Student: Which surface of the target, an ABM domain-containing protein from Candidatus Heimdallarchaeota archaeon LC_3, does this nanobody cover?

The target: MVHITISYSVEDYDKWNSTFNFHSETRKKAGCLSATVYVNPDDRNSLNILFEWDSKENFNKFLSNPELKEGMAKSGLTSQPTIKFWDLHKE

The starting nanobody: QVQLQESGGGSVQAGGSLTLSCAASGYTYFLGIMGWFRQAPGKENEGVAAIRVVGGETTYADSVKGRFTISRDNAKDTVYLRMNSLKPEDTAIYYCASGFRRKFSRKNLKYWGQGTQVTVSS

The predicted pose of the binder on its target:
Amino acid sequence: MVHITISYSVEDYDKWNSTFNFHSETRKKAGCLSATVYVNPDDRNSLNILFEWDSKENFNKFLSNPELKEGMAKSGLTSQPTIKFWDLHKE
Amino acid sequence: QVQLQESGGGSVQAGGSLTLSCAASGYTYFLGIMGWFRQAPGKENEGVAAIRVVGGETTYADSVKGRFTISRDNAKDTVYLRMNSLKPEDTAIYYCASGFRRKFSRKNLKYWGQGTQVTVSS
Repeated sequence: MVHITISYSVEDYDKWNSTFNFHSETRKKAGCLSATVYVNPDDRNSLNILFEWDSKENFNKFLSNPELKEGMAKSGLTSQPTIKFWDLHKE
Repeated sequence: QVQLQESGGGSVQAGGSLTLSCAASGYTYFLGIMGWFRQAPGKENEGVAAIRVVGGETTYADSVKGRFTISRDNAKDTVYLRMNSLKPEDTAIYYCASGFRRKFSRKNLKYWGQGTQVTVSS
């Protein structure tokens, strides 16, 4: 299990949110265990998404799969995505 | 990250044809547009052709309309540039480029290939 944050900005939060929710089942089938969306309190179009995935390999496969890429391309990104991998800190 | 790799460059006589390929790999999920720029000696960089990832809308520079065709293989994150009726003026290094936005402009293009030489002899 891996923890991942992805940060980026979008043109329109509501359009992004609809697209993101539409693909929820596709992510689950690919190995996504959970997704928590945070927004900047001063700009709802600035997002930080905390993911749990069953493996880094399945996450990488999902983000590199040409058959699935059209889902997020519709979101209207306005910044380069930043992806970081994390370990859960106990204590 | 995204890596772009061009192939298919080379030398051809005027009037001939070539097809360039650009394969994208890595985190291609966020890409919105792919296309080609070219750099000829002594000239500014020129956008040649682009295709949007969603919807497949294409655009072309006036200098190549009717001669060049861009297409995309939906199953393989790969775009192609078929170049027909080549002229010596088409001689350049051709760069594949891509970005997360839908507009094909240099400020929006974050990922660039290393370039492939096309040489058209008279």

Tutor: The site takes in a helical stretch near the C-terminus, with neighbouring loops and strands. All structures and binding effects here come from computation, not measurement. Numbering is sequential along each chain, not by an antibody scheme.

Student: The start has no reliable pose, so its contacts are unknown. What does F100L, in the binder's CDR3, do to predicted binding?

Tutor: It reduces it. The mutant has no reliable pose either, so contacts cannot say why.

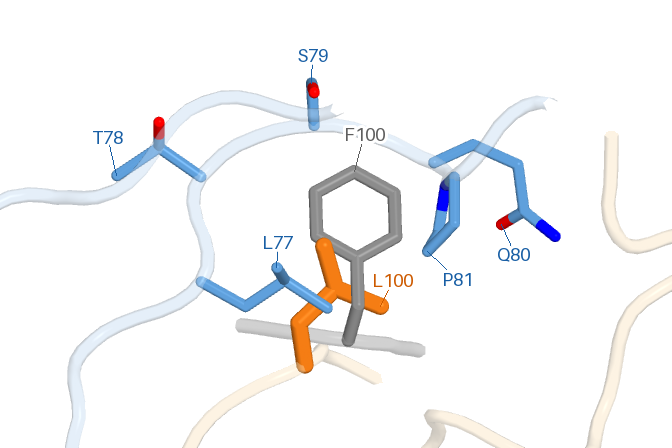
F100L near target L77 to P81, with the old side chain gray, the new one orange and target residues blue. The close-ups each come from a single predicted structure, whose polar contacts are dashed; the text goes by what most predictions agree on, which may be fewer bonds.

Student: Is Y29L, in CDR1, predicted to be beneficial, detrimental or neutral?

Tutor: Neutral. The pose stays uncertain, and the start remains the running best.

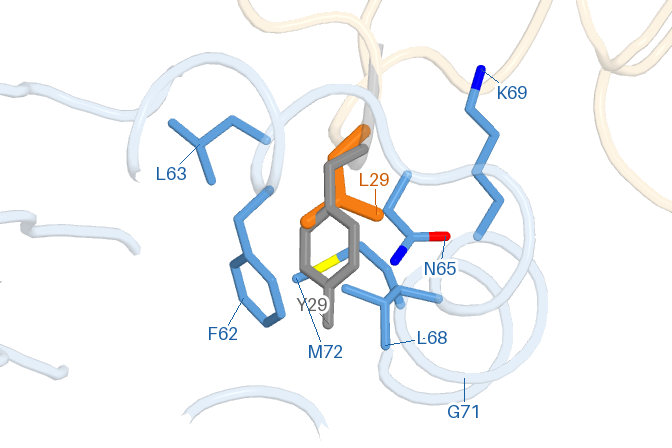
Y29L near target L63, L68, K69 and M72.

Student: Tighter or looser after G26Q, also in CDR1?

Tutor: Looser, by prediction. Replacing glycine restricts the backbone, but without a settled pose that is only a guess at the cause.

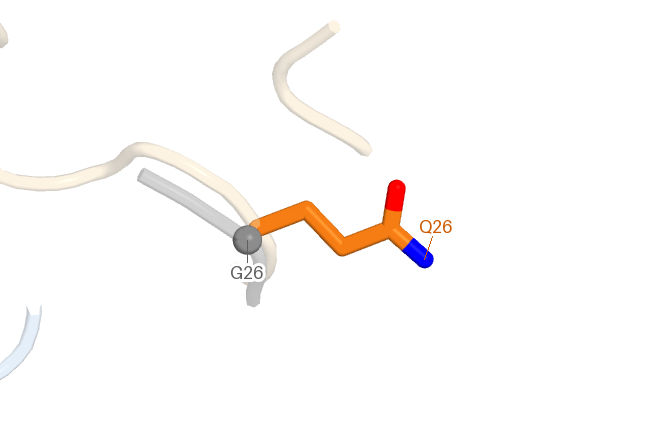
G26Q, with no target residue close enough to draw.

Student: Is L31V, further along that loop, an upgrade or a downgrade?

Tutor: A predicted downgrade. Valine is shorter, but there are still no trustworthy contacts to interpret.

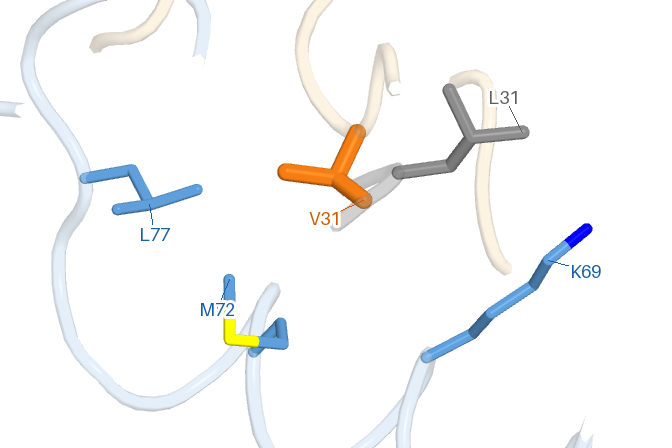
L31V near target K69, M72 and L77.

Student: What follows from combining Y29L and F100L?

Tutor: Reduced predicted binding, as with F100L alone, and still no clear placement.

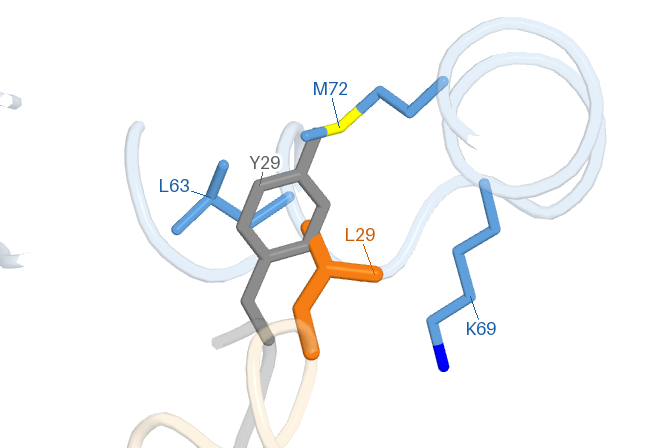
Y29L near target L63, K69 and M72, with the old binder overlaid on the new pose.

Student: How would you label Y29V?

Tutor: Beneficial in the predictions, and it becomes the running best. A credible pose emerges: binder V29 makes a backbone-to-backbone hydrogen bond with target L63 and rests against L63, L68 and K69. Compact, beta-branched valine probably fits this greasy spot while holding the backbone in place, which leucine may do less well.

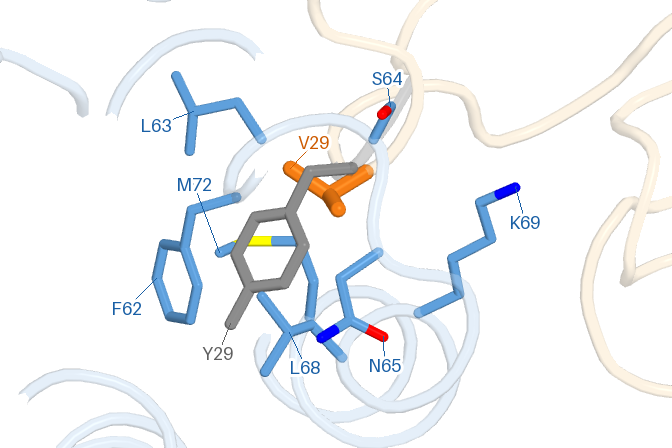
Y29V near target L63, L68 and K69.

Student: Now add Y27K and R102Y. Binder Y27 lies against target F59, N60, L63 and I83 and hydrogen-bonds to N60, while R102 has no lasting contact. Tighter or looser?

Tutor: Looser in the model, and the pose becomes uncertain. A charged lysine plausibly suits that mostly hydrophobic patch poorly, but either mutation could be responsible.

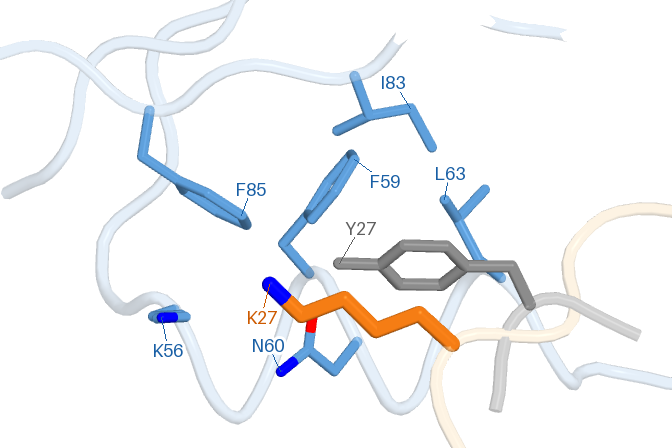
Y27K near target F59, N60, L63 and I83, overlaid on the earlier pose.

Student: V29D with R101S changes that valine against target L63, L68 and K69, and an arginine hydrogen-bonded to the backbone of target T78. Upgrade or downgrade?

Tutor: A predicted downgrade, with no dependable pose. Burying aspartate among leucines is probably costly, and serine lacks arginine's reach; the effects cannot be separated.

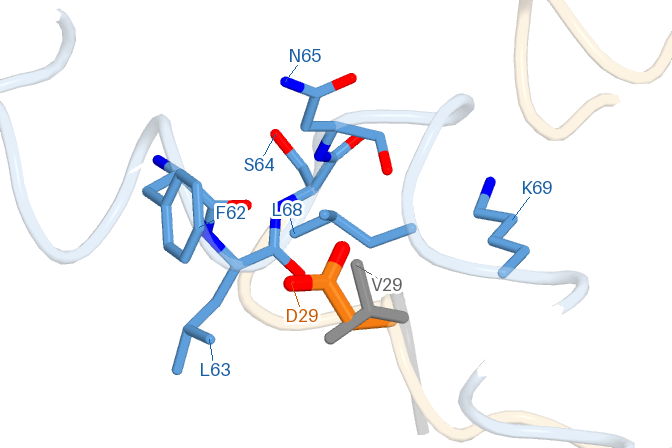
V29D near target L63, L68 and K69, overlaid on the earlier pose.

Student: V29F with Y111S changes the same valine and a CDR3 tyrosine that only grazes target Q80. What is the consequence?

Tutor: Greatly reduced predicted binding, and no firm placement. Phenylalanine may be too bulky there, though losing the tyrosine could also matter.

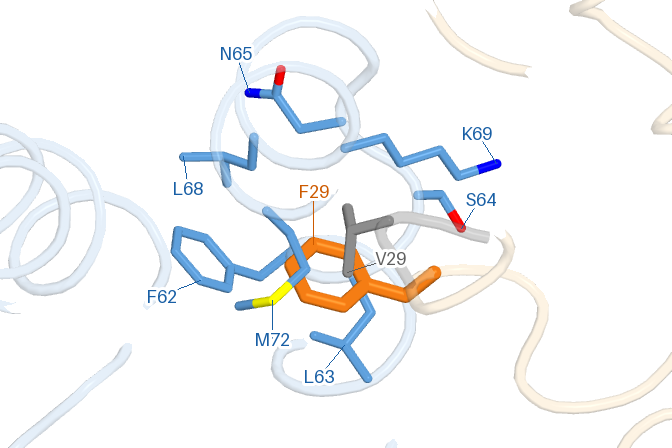
V29F near target L63, L68, K69 and M72.

Student: In the running best, binder F100 sits against target L77, S79 and Q80. Which label does F100L get here?

Tutor: Strongly detrimental, as computed, and the pose is no longer clear. Leucine stays hydrophobic, so this target loop probably wants the ring's broad, flat face.

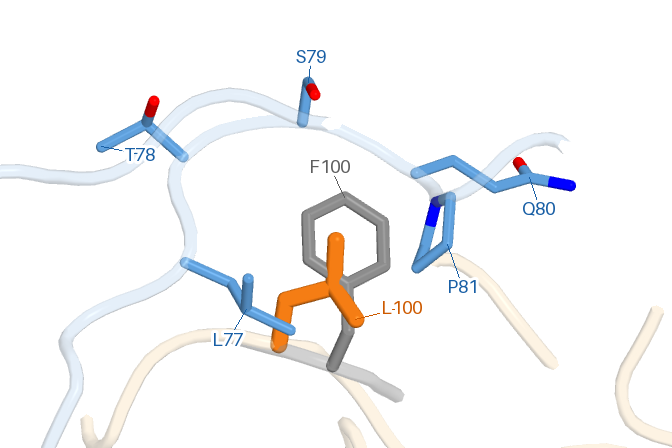
F100L near target L77, S79 and Q80.

Student: Tighter or looser with Y111V alone, given the tyrosine's light touch on target Q80?

Tutor: Much looser, the model predicts, with no convincing pose. So slight a contact doesn't explain that; perhaps the tyrosine supports CDR3's shape.

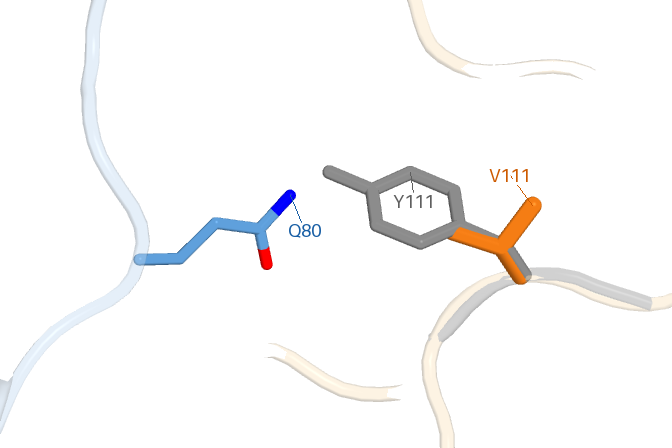
Y111V near target Q80, overlaid on the earlier pose.

Student: Binder G32, in CDR1, has no persistent target contact. Is G32L an upgrade or a downgrade?

Tutor: A predicted upgrade, so it joins Y29V in the running best. L32 nestles against target M72 and A73, probably covering nonpolar helix surface that glycine left bare. Binder V29 also gains contact with target M72, binder F30 trades target Y8 for I83, and CDR2's V53 reaches target K69. Binder R101 loses its hydrogen bond to target T78.

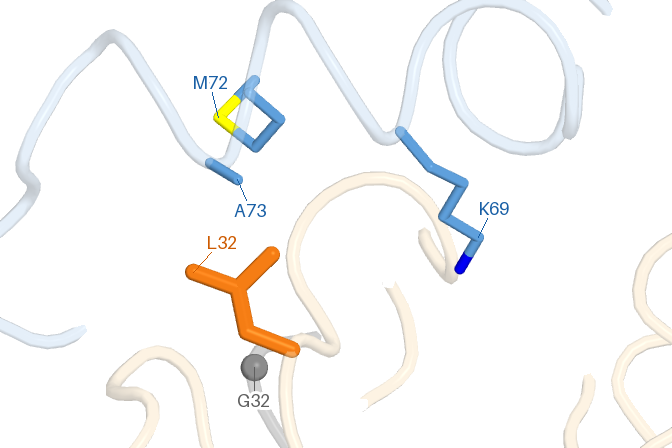
G32L near target K69, M72 and A73.

Student: Binder F100 now contacts target L77, T78, S79 and Q80. What does F100L do in this background?

Tutor: It sharply reduces predicted binding and leaves the pose unresolved. The added leucine in CDR1 apparently cannot make up for the ring.

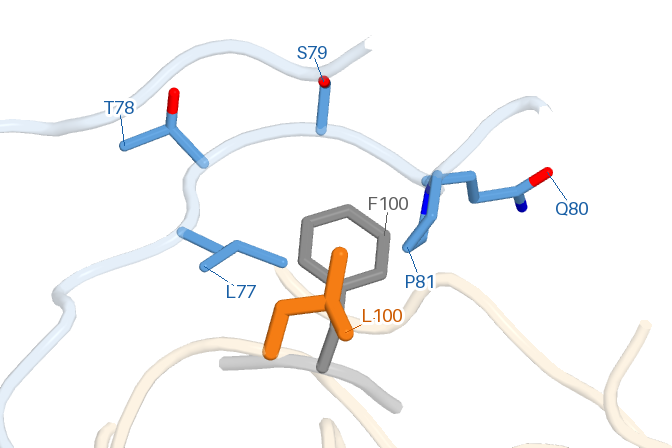
F100L near target L77, T78, S79 and Q80.

Student: What label fits Y27L with T28F? Binder Y27 still meets target F59, N60, L63 and I83, while T28 hydrogen-bonds through its backbone to target L63 and K69.

Tutor: Strongly detrimental by prediction, with no trustworthy pose. Leucine may cover too little, or phenylalanine may crowd those backbone bonds; neither mutation is isolated.

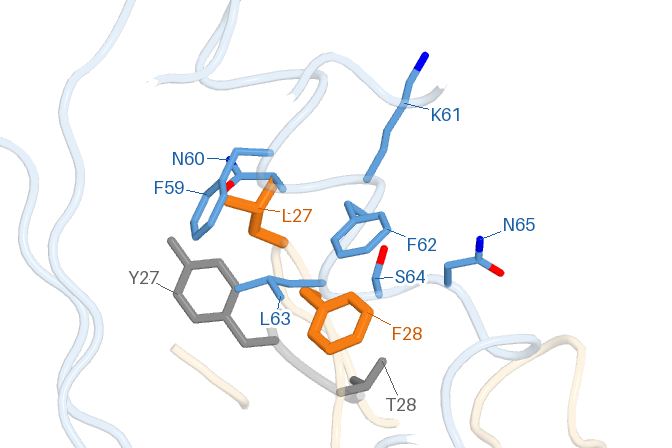
Y27L and T28F near target F59 to N65, overlaid on the earlier pose.

Student: Take G26Q with R52D. Binder G26 brushes target L63 and S64, and R52, in CDR2, makes no regular contact. Tighter or looser?

Tutor: Much tighter in the prediction, and both enter the running best. Q26 only skims target S64, and D52 has no stable contact. Binder L31 gains a backbone hydrogen bond to target K69, while binder Y27 lets go of target F59 and N60. Swapping positive charge for negative might ease the approach to K69, but the contacts don't settle the cause. G26Q alone fared worse in a different background, so neither mutation can take the credit.

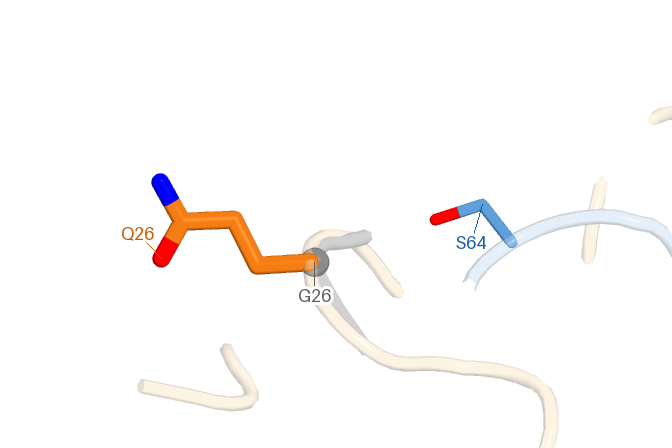
G26Q near target S64.

Student: Binder R102 now just reaches target A73. Is R102Y alone an upgrade or a downgrade?

Tutor: A large predicted downgrade. Y102 does press against A73, but binder R101 loses a salt bridge with target E11. The ring may shift CDR3, gaining a small contact at the expense of a valuable charge pair.

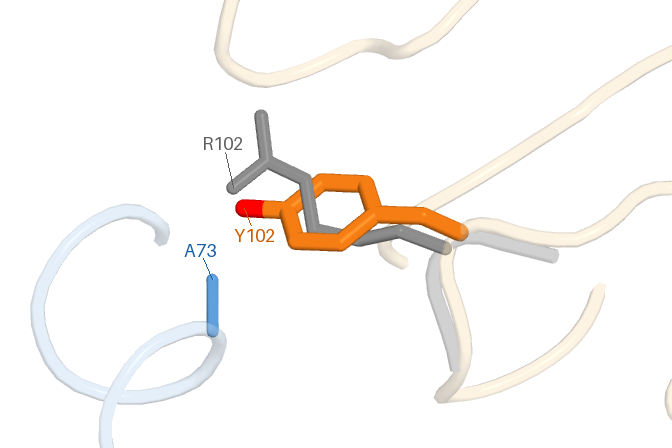
R102Y near target A73.

Student: Binder V29 lies against target L63, L68 and M72, keeping its backbone bond to L63. What is the consequence of V29Y?

Tutor: Greatly reduced predicted binding. Tyrosine keeps the same partners and the bond, so contacts alone don't explain it. A strained fit is plausible, consistent with valine outdoing tyrosine earlier.

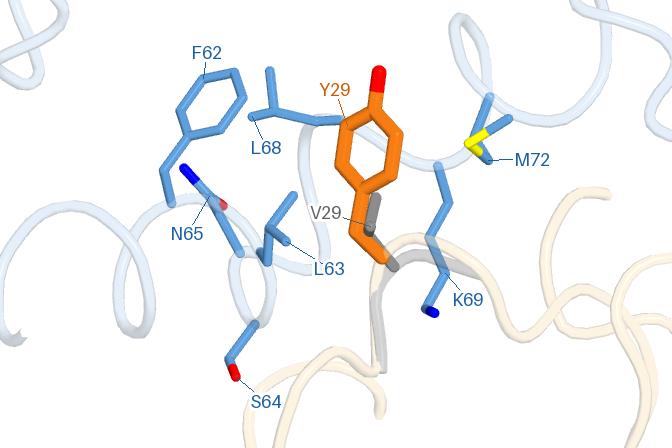
V29Y near target L63, L68 and M72.

Student: Which design is best overall?

Tutor: The one carrying G26Q, Y29V, G32L and R52D. Its modelled interface is well defined, and its predicted binding is far better than the start's.

Its sequence: QVQLQESGGGSVQAGGSLTLSCAASQYTVFLLIMGWFRQAPGKENEGVAAIDVVGGETTYADSVKGRFTISRDNAKDTVYLRMNSLKPEDTAIYYCASGFRRKFSRKNLKYWGQGTQVTVSS

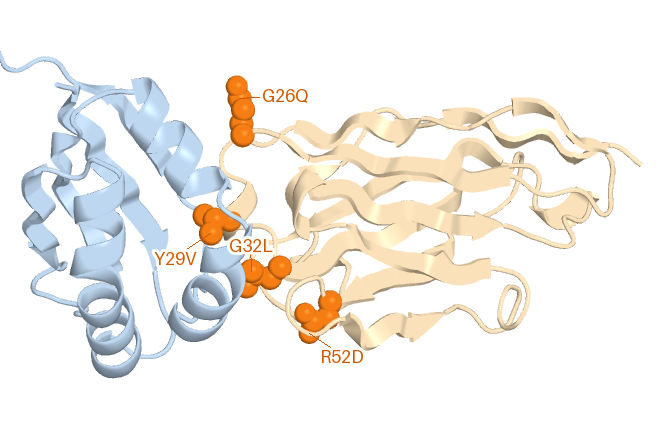
The final complex, target pale blue and binder pale orange, with side chains that differ from the start as orange spheres.

Student: So what does this target want from a binder?

Tutor: The predictions favor a hydrophobic CDR1 along the helical stretch: compact valine at binder position 29 against target L63, L68 and M72, and leucine at 32 against M72 and A73. Binder Y27 covers target L63 and I83, and F30 covers M72, L77 and P81. Backbone hydrogen bonds tie binder T28 and V29 to target L63, and binder T28 and L31 to target K69.

In CDR2, V53 and V54 lean on target K69, and D52 is favored as a pair with CDR1's Q26. In CDR3, the predictions favor aromatic F100 against target L77 to Q80, Y111 beside Q80, and positively charged R101 opposite E11.

They argue against shrinking binder positions 100 or 111 and against tyrosine at 29 or 102. Less certainly, since these changes come only in pairs, they discourage charge at 27 or 29 and bulk at 28.